# Mutating a minibinder against a VapC family toxin

The target is a type II toxin-antitoxin system VapC family toxin from Armatimonadota.

Target sequence: MILHLDTHTFLWFAWGDTRLPVATRNHITDPANTVCVSIVSLWEIALKSSPSKLTVELPLADFFTKNVDGNGFGVLPVTRAHLLAVHGLPFHHRDPLDRLLIAQSLSDSMTFVSGDAQIAAYGVPVLWQ

Starting binder sequence: QEFSEEFKEMIEELVESFLDLEEFFDNDFESYSERAKNDENELLSKEELRELLKELFKEEYKEWLKNGETLEDFFEALFIGN

Every structure and outcome here is a computed prediction, and none has been measured in an experiment.

## Variant 1: L44D/E48M/L49V

The calculation disfavors L44D/E48M/L49V, so the starting binder remains the working design. Binder L44 gives up target T79 and R80, L49 gives up target V78, and M48 rests against R80 without E48's salt bridge. The pose shifts, and binder E60 loses its salt bridge to target R99. Both the lost packing and the lost charge pairs may contribute.

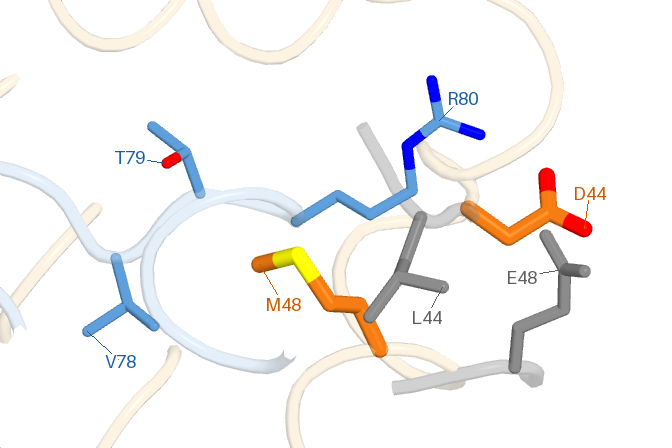
L44D and E48M near target V78, T79 and R80, with the old binder laid onto the new pose; old side chains are gray, new ones orange and target residues blue. Dashes in these pictures mark polar contacts in a single prediction; only those that persist from model to model count as bonds in the text.

## Variant 2: I80V

I80V makes little difference to the calculation and is not kept. Either side chain only grazes target K48, so the missing methyl group probably has little to do. The pose shifts and contacts are exchanged elsewhere, with no net benefit.

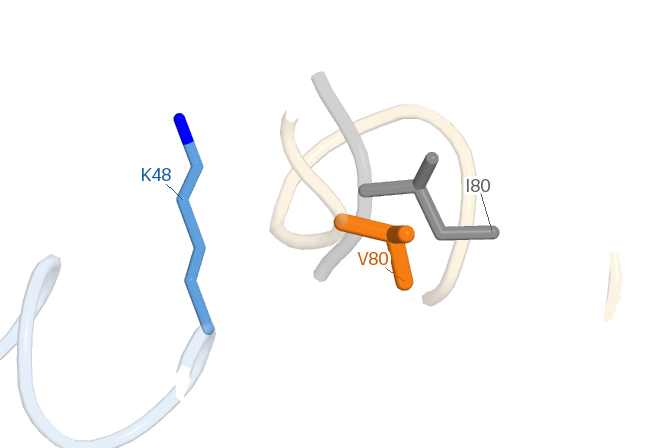
I80V beside target K48.

## Variant 3: F29Y/E59L/F79L

F29Y/E59L/F79L is neither favored nor disfavored, and the working design stands. The binder's ring at 29 moves from target F64, T65 and D69 to V75 and P77. Binder L59 settles against target H87 and F91, while L79 keeps the contact with target L47. Gains and losses may cancel.

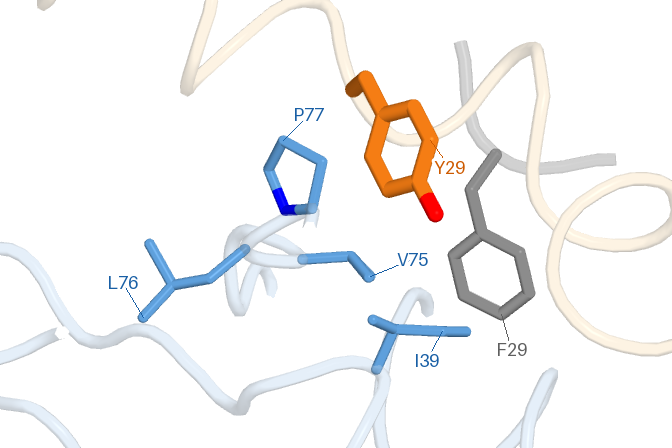
F29Y with target I39, V75, L76 and P77, the old binder laid onto the new pose.

## Variant 4: L21A/E60F/N82Q

L21A/E60F/N82Q is disfavored by the calculation and dropped. In the binder's first helix, alanine at 21 still reaches target W43 but no longer I39 or L42. Binder F60 adds nonpolar contact at the price of the salt bridge to target R99, and Q82 loses a marginal touch on target H8. The first two changes seem the likelier costs, though neither is isolated.

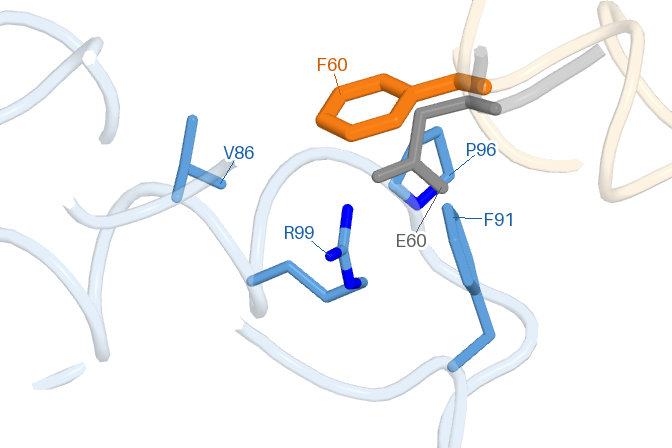
E60F among target V86, F91, P96 and R99.

## Variant 5: E42R/F57K/E69R

The calculation strongly disfavors E42R/F57K/E69R, which is discarded. The complex cannot be placed reliably, leaving only the old contacts to interpret. Binder F57 lies against target W43 and L97, a poor setting for lysine's charge. Binder positions 42 and 69 sit by target R80 and R94, respectively, where added arginines could be repelled.

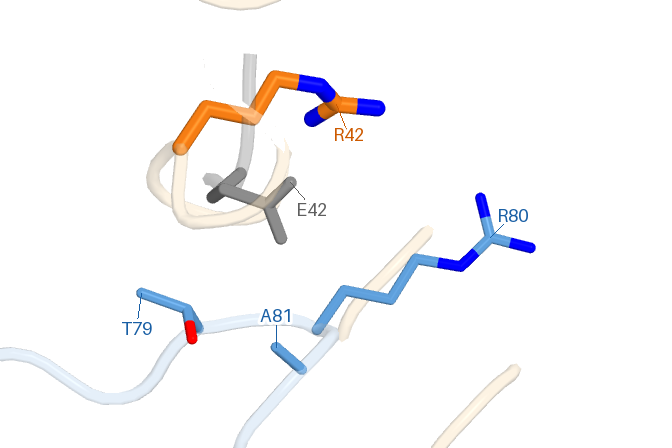
E42R near target T79, R80 and A81.

## Variant 6: A77F

A77F is favored by the calculation and enters the working design. Alanine in the binder's fourth helix only skims target K48 and P96, whereas phenylalanine reaches target D95. Binder W64 also gains a hydrogen bond to the backbone of target R94, although binder L78 leaves target L97. The larger side chain plausibly fills unused space beside this target loop.

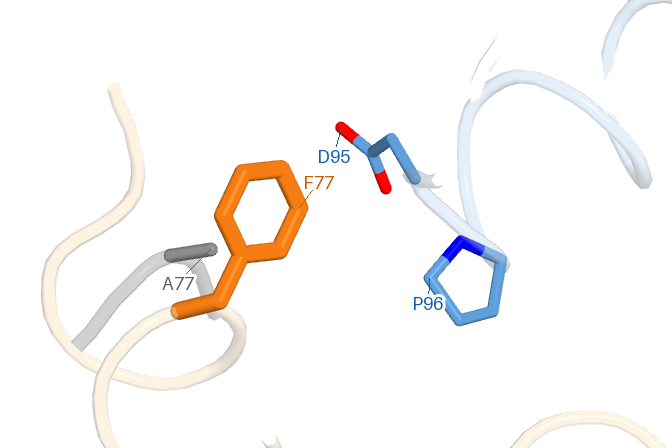
A77F beside target D95 and P96.

## Variant 7: L14W

Against the new working design, L14W is disfavored and set aside. Leucine in the binder's first helix spans target W43 and L47, but tryptophan retains only W43. The hydrogen bond from binder W64 also disappears. Despite some new contacts elsewhere, the broad, rigid ring appears to fit this site less well than leucine.

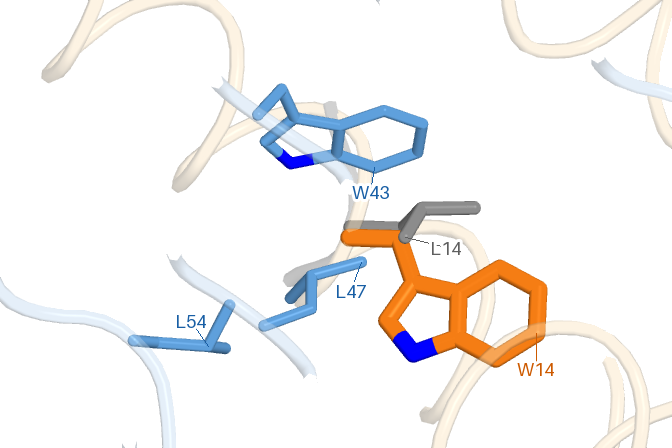
L14W with target W43, L47 and L54.

## Variant 8: L14R/F25H/L56I

L14R/F25H/L56I is strongly disfavored and goes no further. Binder F25 covers target I39, L42, F64 and V75, a hydrophobic patch that the smaller, more polar histidine hardly engages. Binder R14 stays in contact with target W43 and L47, and I56 adds target L83 to V86. The contact losses point toward F25H, but placing a charge at 14 may also hurt.

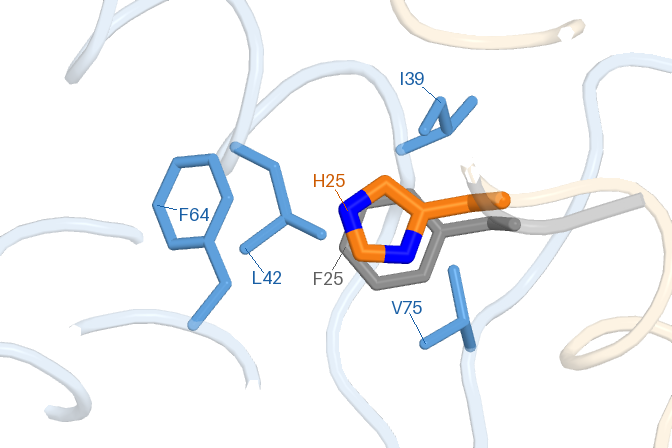
F25H facing target I39, L42, F64 and V75.

## Variant 9: S17P/F25V

The calculation disfavors S17P/F25V, leaving the working design unchanged. Proline removes the hydrogen bond from binder S17 to target W43 and may distort the first helix. Binder V25 abandons the hydrophobic patch and meets only target P77. This again fits a need for a large nonpolar residue at 25, although the proline could also explain the result.

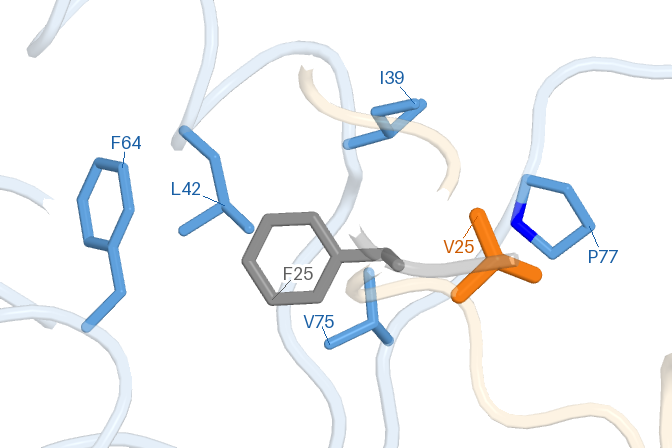
F25V with target I39, L42, F64, V75 and P77.

## Variant 10: F57R

On its own, F57R is strongly disfavored and is not adopted. Phenylalanine in the binder's third helix nestles against target W43, P96 and L97, and with arginine no dependable arrangement of the complex emerges. Burying a charge among these nonpolar groups is the likely problem, which would also account for the earlier variant containing F57K.

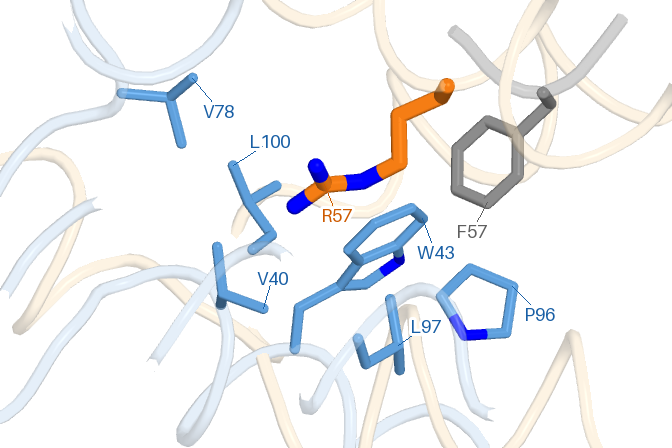
F57R laid onto the earlier design's pose, near target W43, P96, L97 and L100.

## Variant 11: F18L

The calculation is indifferent to F18L, so F18 stays. Leucine keeps target I39 and W43 while letting go of V78. A smaller hydrophobic side chain seems sufficient at this position in the binder's first helix.

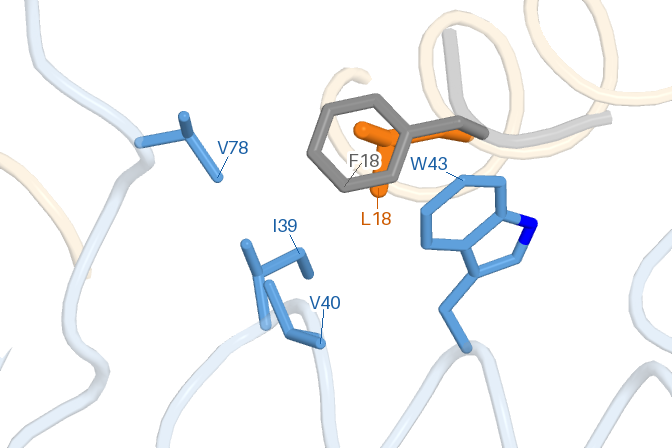
F18L among target I39, V40, W43 and V78.

## Variant 12: G81N

G81N is disfavored and left out. Glycine near the binder's C-terminus brushes target K48, and asparagine finds no lasting partner. Farther away, binder F25, L56 and F57 lose target I39, V86 and W43, respectively, while other contacts form. The local contacts do not explain these distant changes.

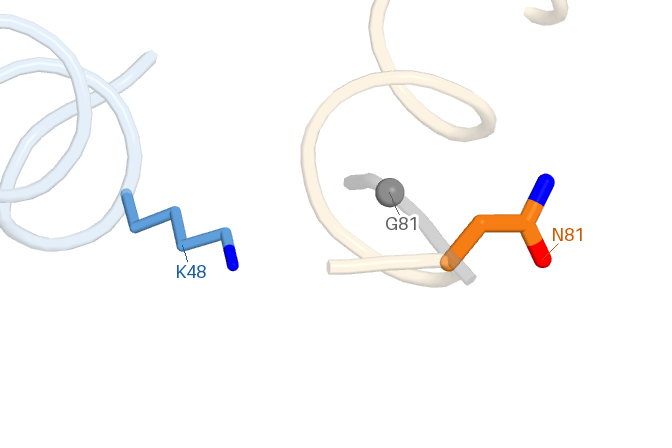
G81N near target K48.

## Variant 13: E22V/F79Y

The calculation favors E22V/F79Y, and both mutations join A77F in the working design. Binder Y79 keeps target L47 and extends to P51, while position 22 remains at the fringe of target I39.

The binder's second helix also engages further: Y32 and R35 form hydrogen bonds to the backbones of target V78 and V75, and A36 meets target P77. These gains may outweigh binder F25's loss of target I39 and V75, but neither mutation can be credited alone.

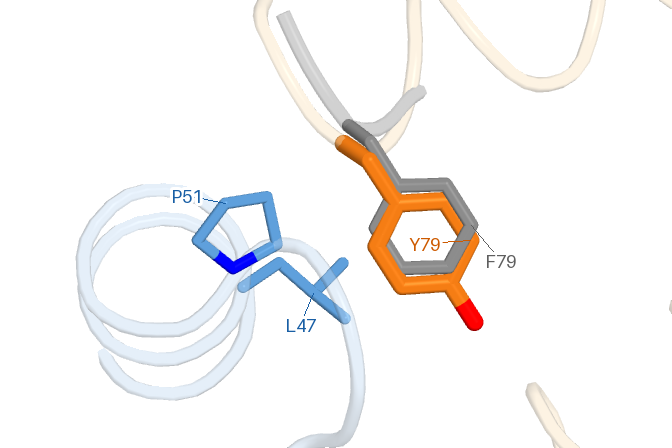
F79Y beside target L47 and P51.

## Variant 14: E13Q/E42M

E13Q/E42M is strongly disfavored by the calculation and discarded. Binder position 13 has no stable partner on either side of this comparison. In the binder's loop, M42 touches target T79 and forms a backbone hydrogen bond with target R80, but cannot keep the salt bridge E42 now makes there. The pose shifts, undoing the recent Y32 and A36 gains. The charge pair may help hold the binder in register.

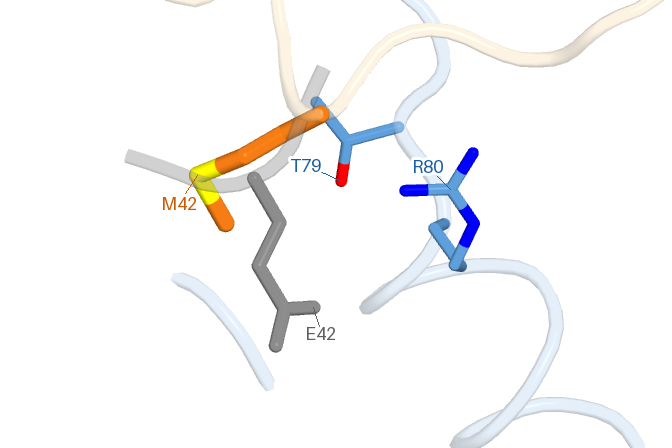
E42M near target T79 and R80, the old binder laid onto the new pose.

## Variant 15: L56F/E63F/E69D

L56F/E63F/E69D is favored, and all three mutations are carried forward. Where binder L56 touches only target V86, phenylalanine also reaches L83, P96 and L100. Binder F63 keeps target F91 and adds R94, while D69 preserves the salt bridge that E69 makes with R94 by this stage. Fuller hydrophobic packing along the third helix is a plausible reason, though the mutations are not tested separately.

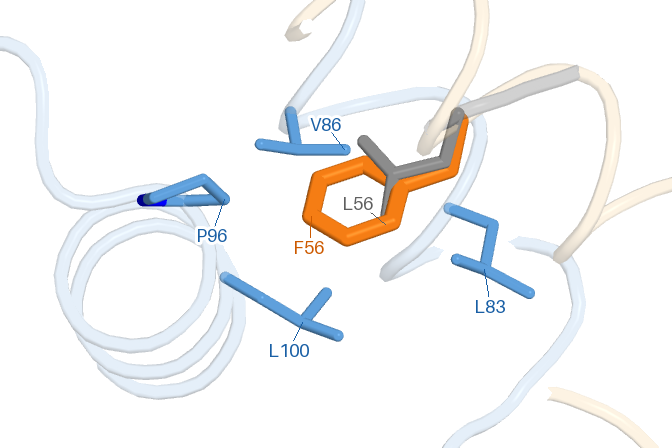
L56F among target L83, V86, P96 and L100.

## Variant 16: F57L/L78M

F57L/L78M comes out level with the working design and is not kept. Binder L57 loses target L97 and only glances off W43, while M78 picks up target L97 alongside P96. One mutation may compensate for the other. Unlike lysine or arginine, leucine also keeps position 57 nonpolar.

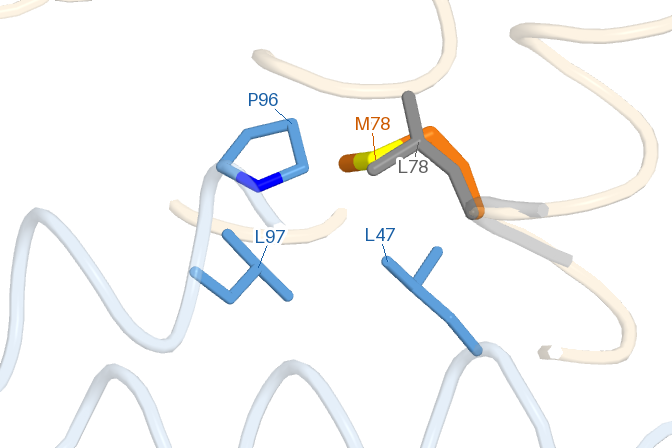
L78M with target L47, P96 and L97.

## Variant 17: L21V/I80Y

The calculation shows no preference for L21V/I80Y, so the working design stays. Binder V21 holds target I39 and W43 but releases L42, and Y80 gains target P51. Valine preserves more of leucine's packing than alanine does, which may be why it is tolerated in this pair.

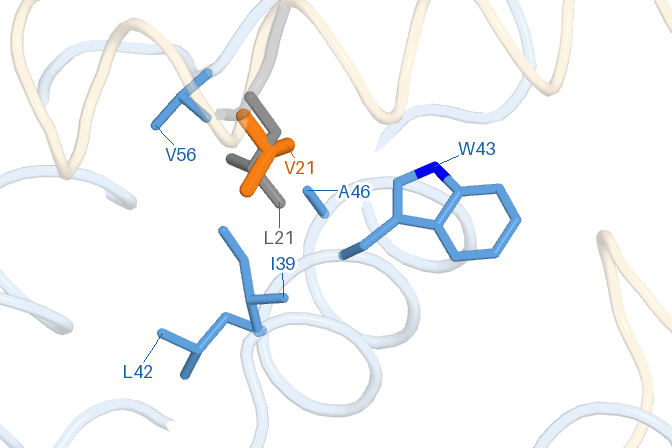
L21V facing target I39, L42 and W43.

## Variant 18: F24Y/D69S

F24Y/D69S is neutral in the calculation and is not retained. Binder Y24 loses target V56 and draws back from A61, while S69 gives up the salt bridge to target R94. These losses carry no evident penalty, suggesting that the contacts are peripheral.

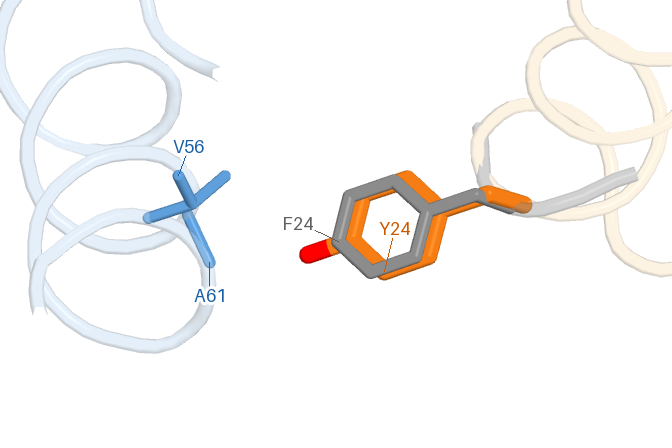
F24Y near target V56 and A61.

## Variant 19: D20N/G81M

Neither favored nor disfavored, D20N/G81M is left out. Binder position 20 loses a faint contact with target L54, and M81 lies against target K48. Since methionine is tolerated here, the G81N result is unlikely to reflect a strict need for glycine.

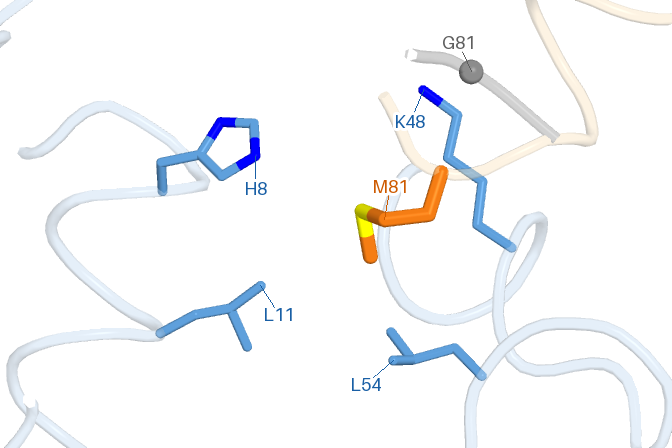
G81M with target H8, L11, K48 and L54.

## The final design

The best design overall is variant 15, which carries E22V/L56F/E63F/E69D/A77F/F79Y. The calculation strongly favors it over the starting binder and predicts its interface with confidence.

Final sequence: QEFSEEFKEMIEELVESFLDLVEFFDNDFESYSERAKNDENELLSKEELRELLKEFFKEEYKFWLKNGDTLEDFFEFLYIGN

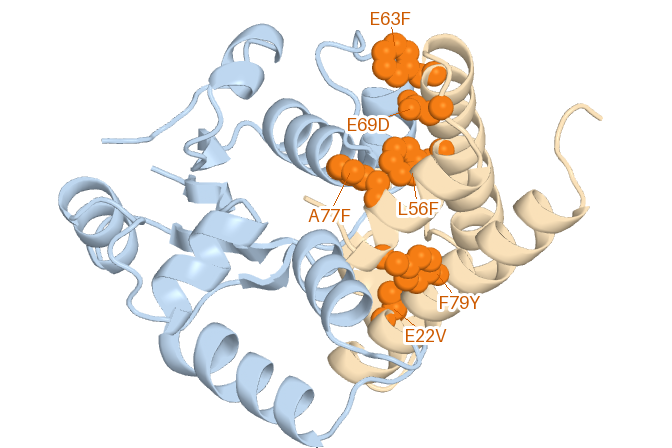
The final complex, with the target pale blue, the binder pale orange and side chains that differ from the start as orange spheres.

## What this target wants from a binder

The predictions favor a hydrophobic face around target W43. Binder L14, F18, L21 and F57 surround it, S17 supplies a hydrogen bond, and F25 covers nearby target L42 and F64. Somewhat smaller nonpolar residues are tolerated at 18, and at 21 and 57 alongside a second mutation. Position 25 appears to want a large hydrophobic side chain.

Aromatic residues are favored where they reach additional surface. The clearest case is binder F77 against target D95 and P96. Binder F56 against target L83, V86, P96 and L100, F63 against target F91 and R94, and Y79 against target L47 are each favored as part of a combination.

Around this core, the favored designs keep acidic side chains opposite target arginines, with binder E42 and E48 facing R80 and E60 facing R99. The salt bridge from binder position 69 appears dispensable. Binder Y32 and R35 add hydrogen bonds to the target backbone.

The predictions argue most directly against a positive charge at binder position 57, tryptophan at 14 and asparagine at 81. With less certainty, because the mutations come in groups, they also discourage alanine at 21, small or polar residues at 25, proline at 17, trimming the leucine contacts at 44 and 49, and removing the acidic partners of target R80 and R99.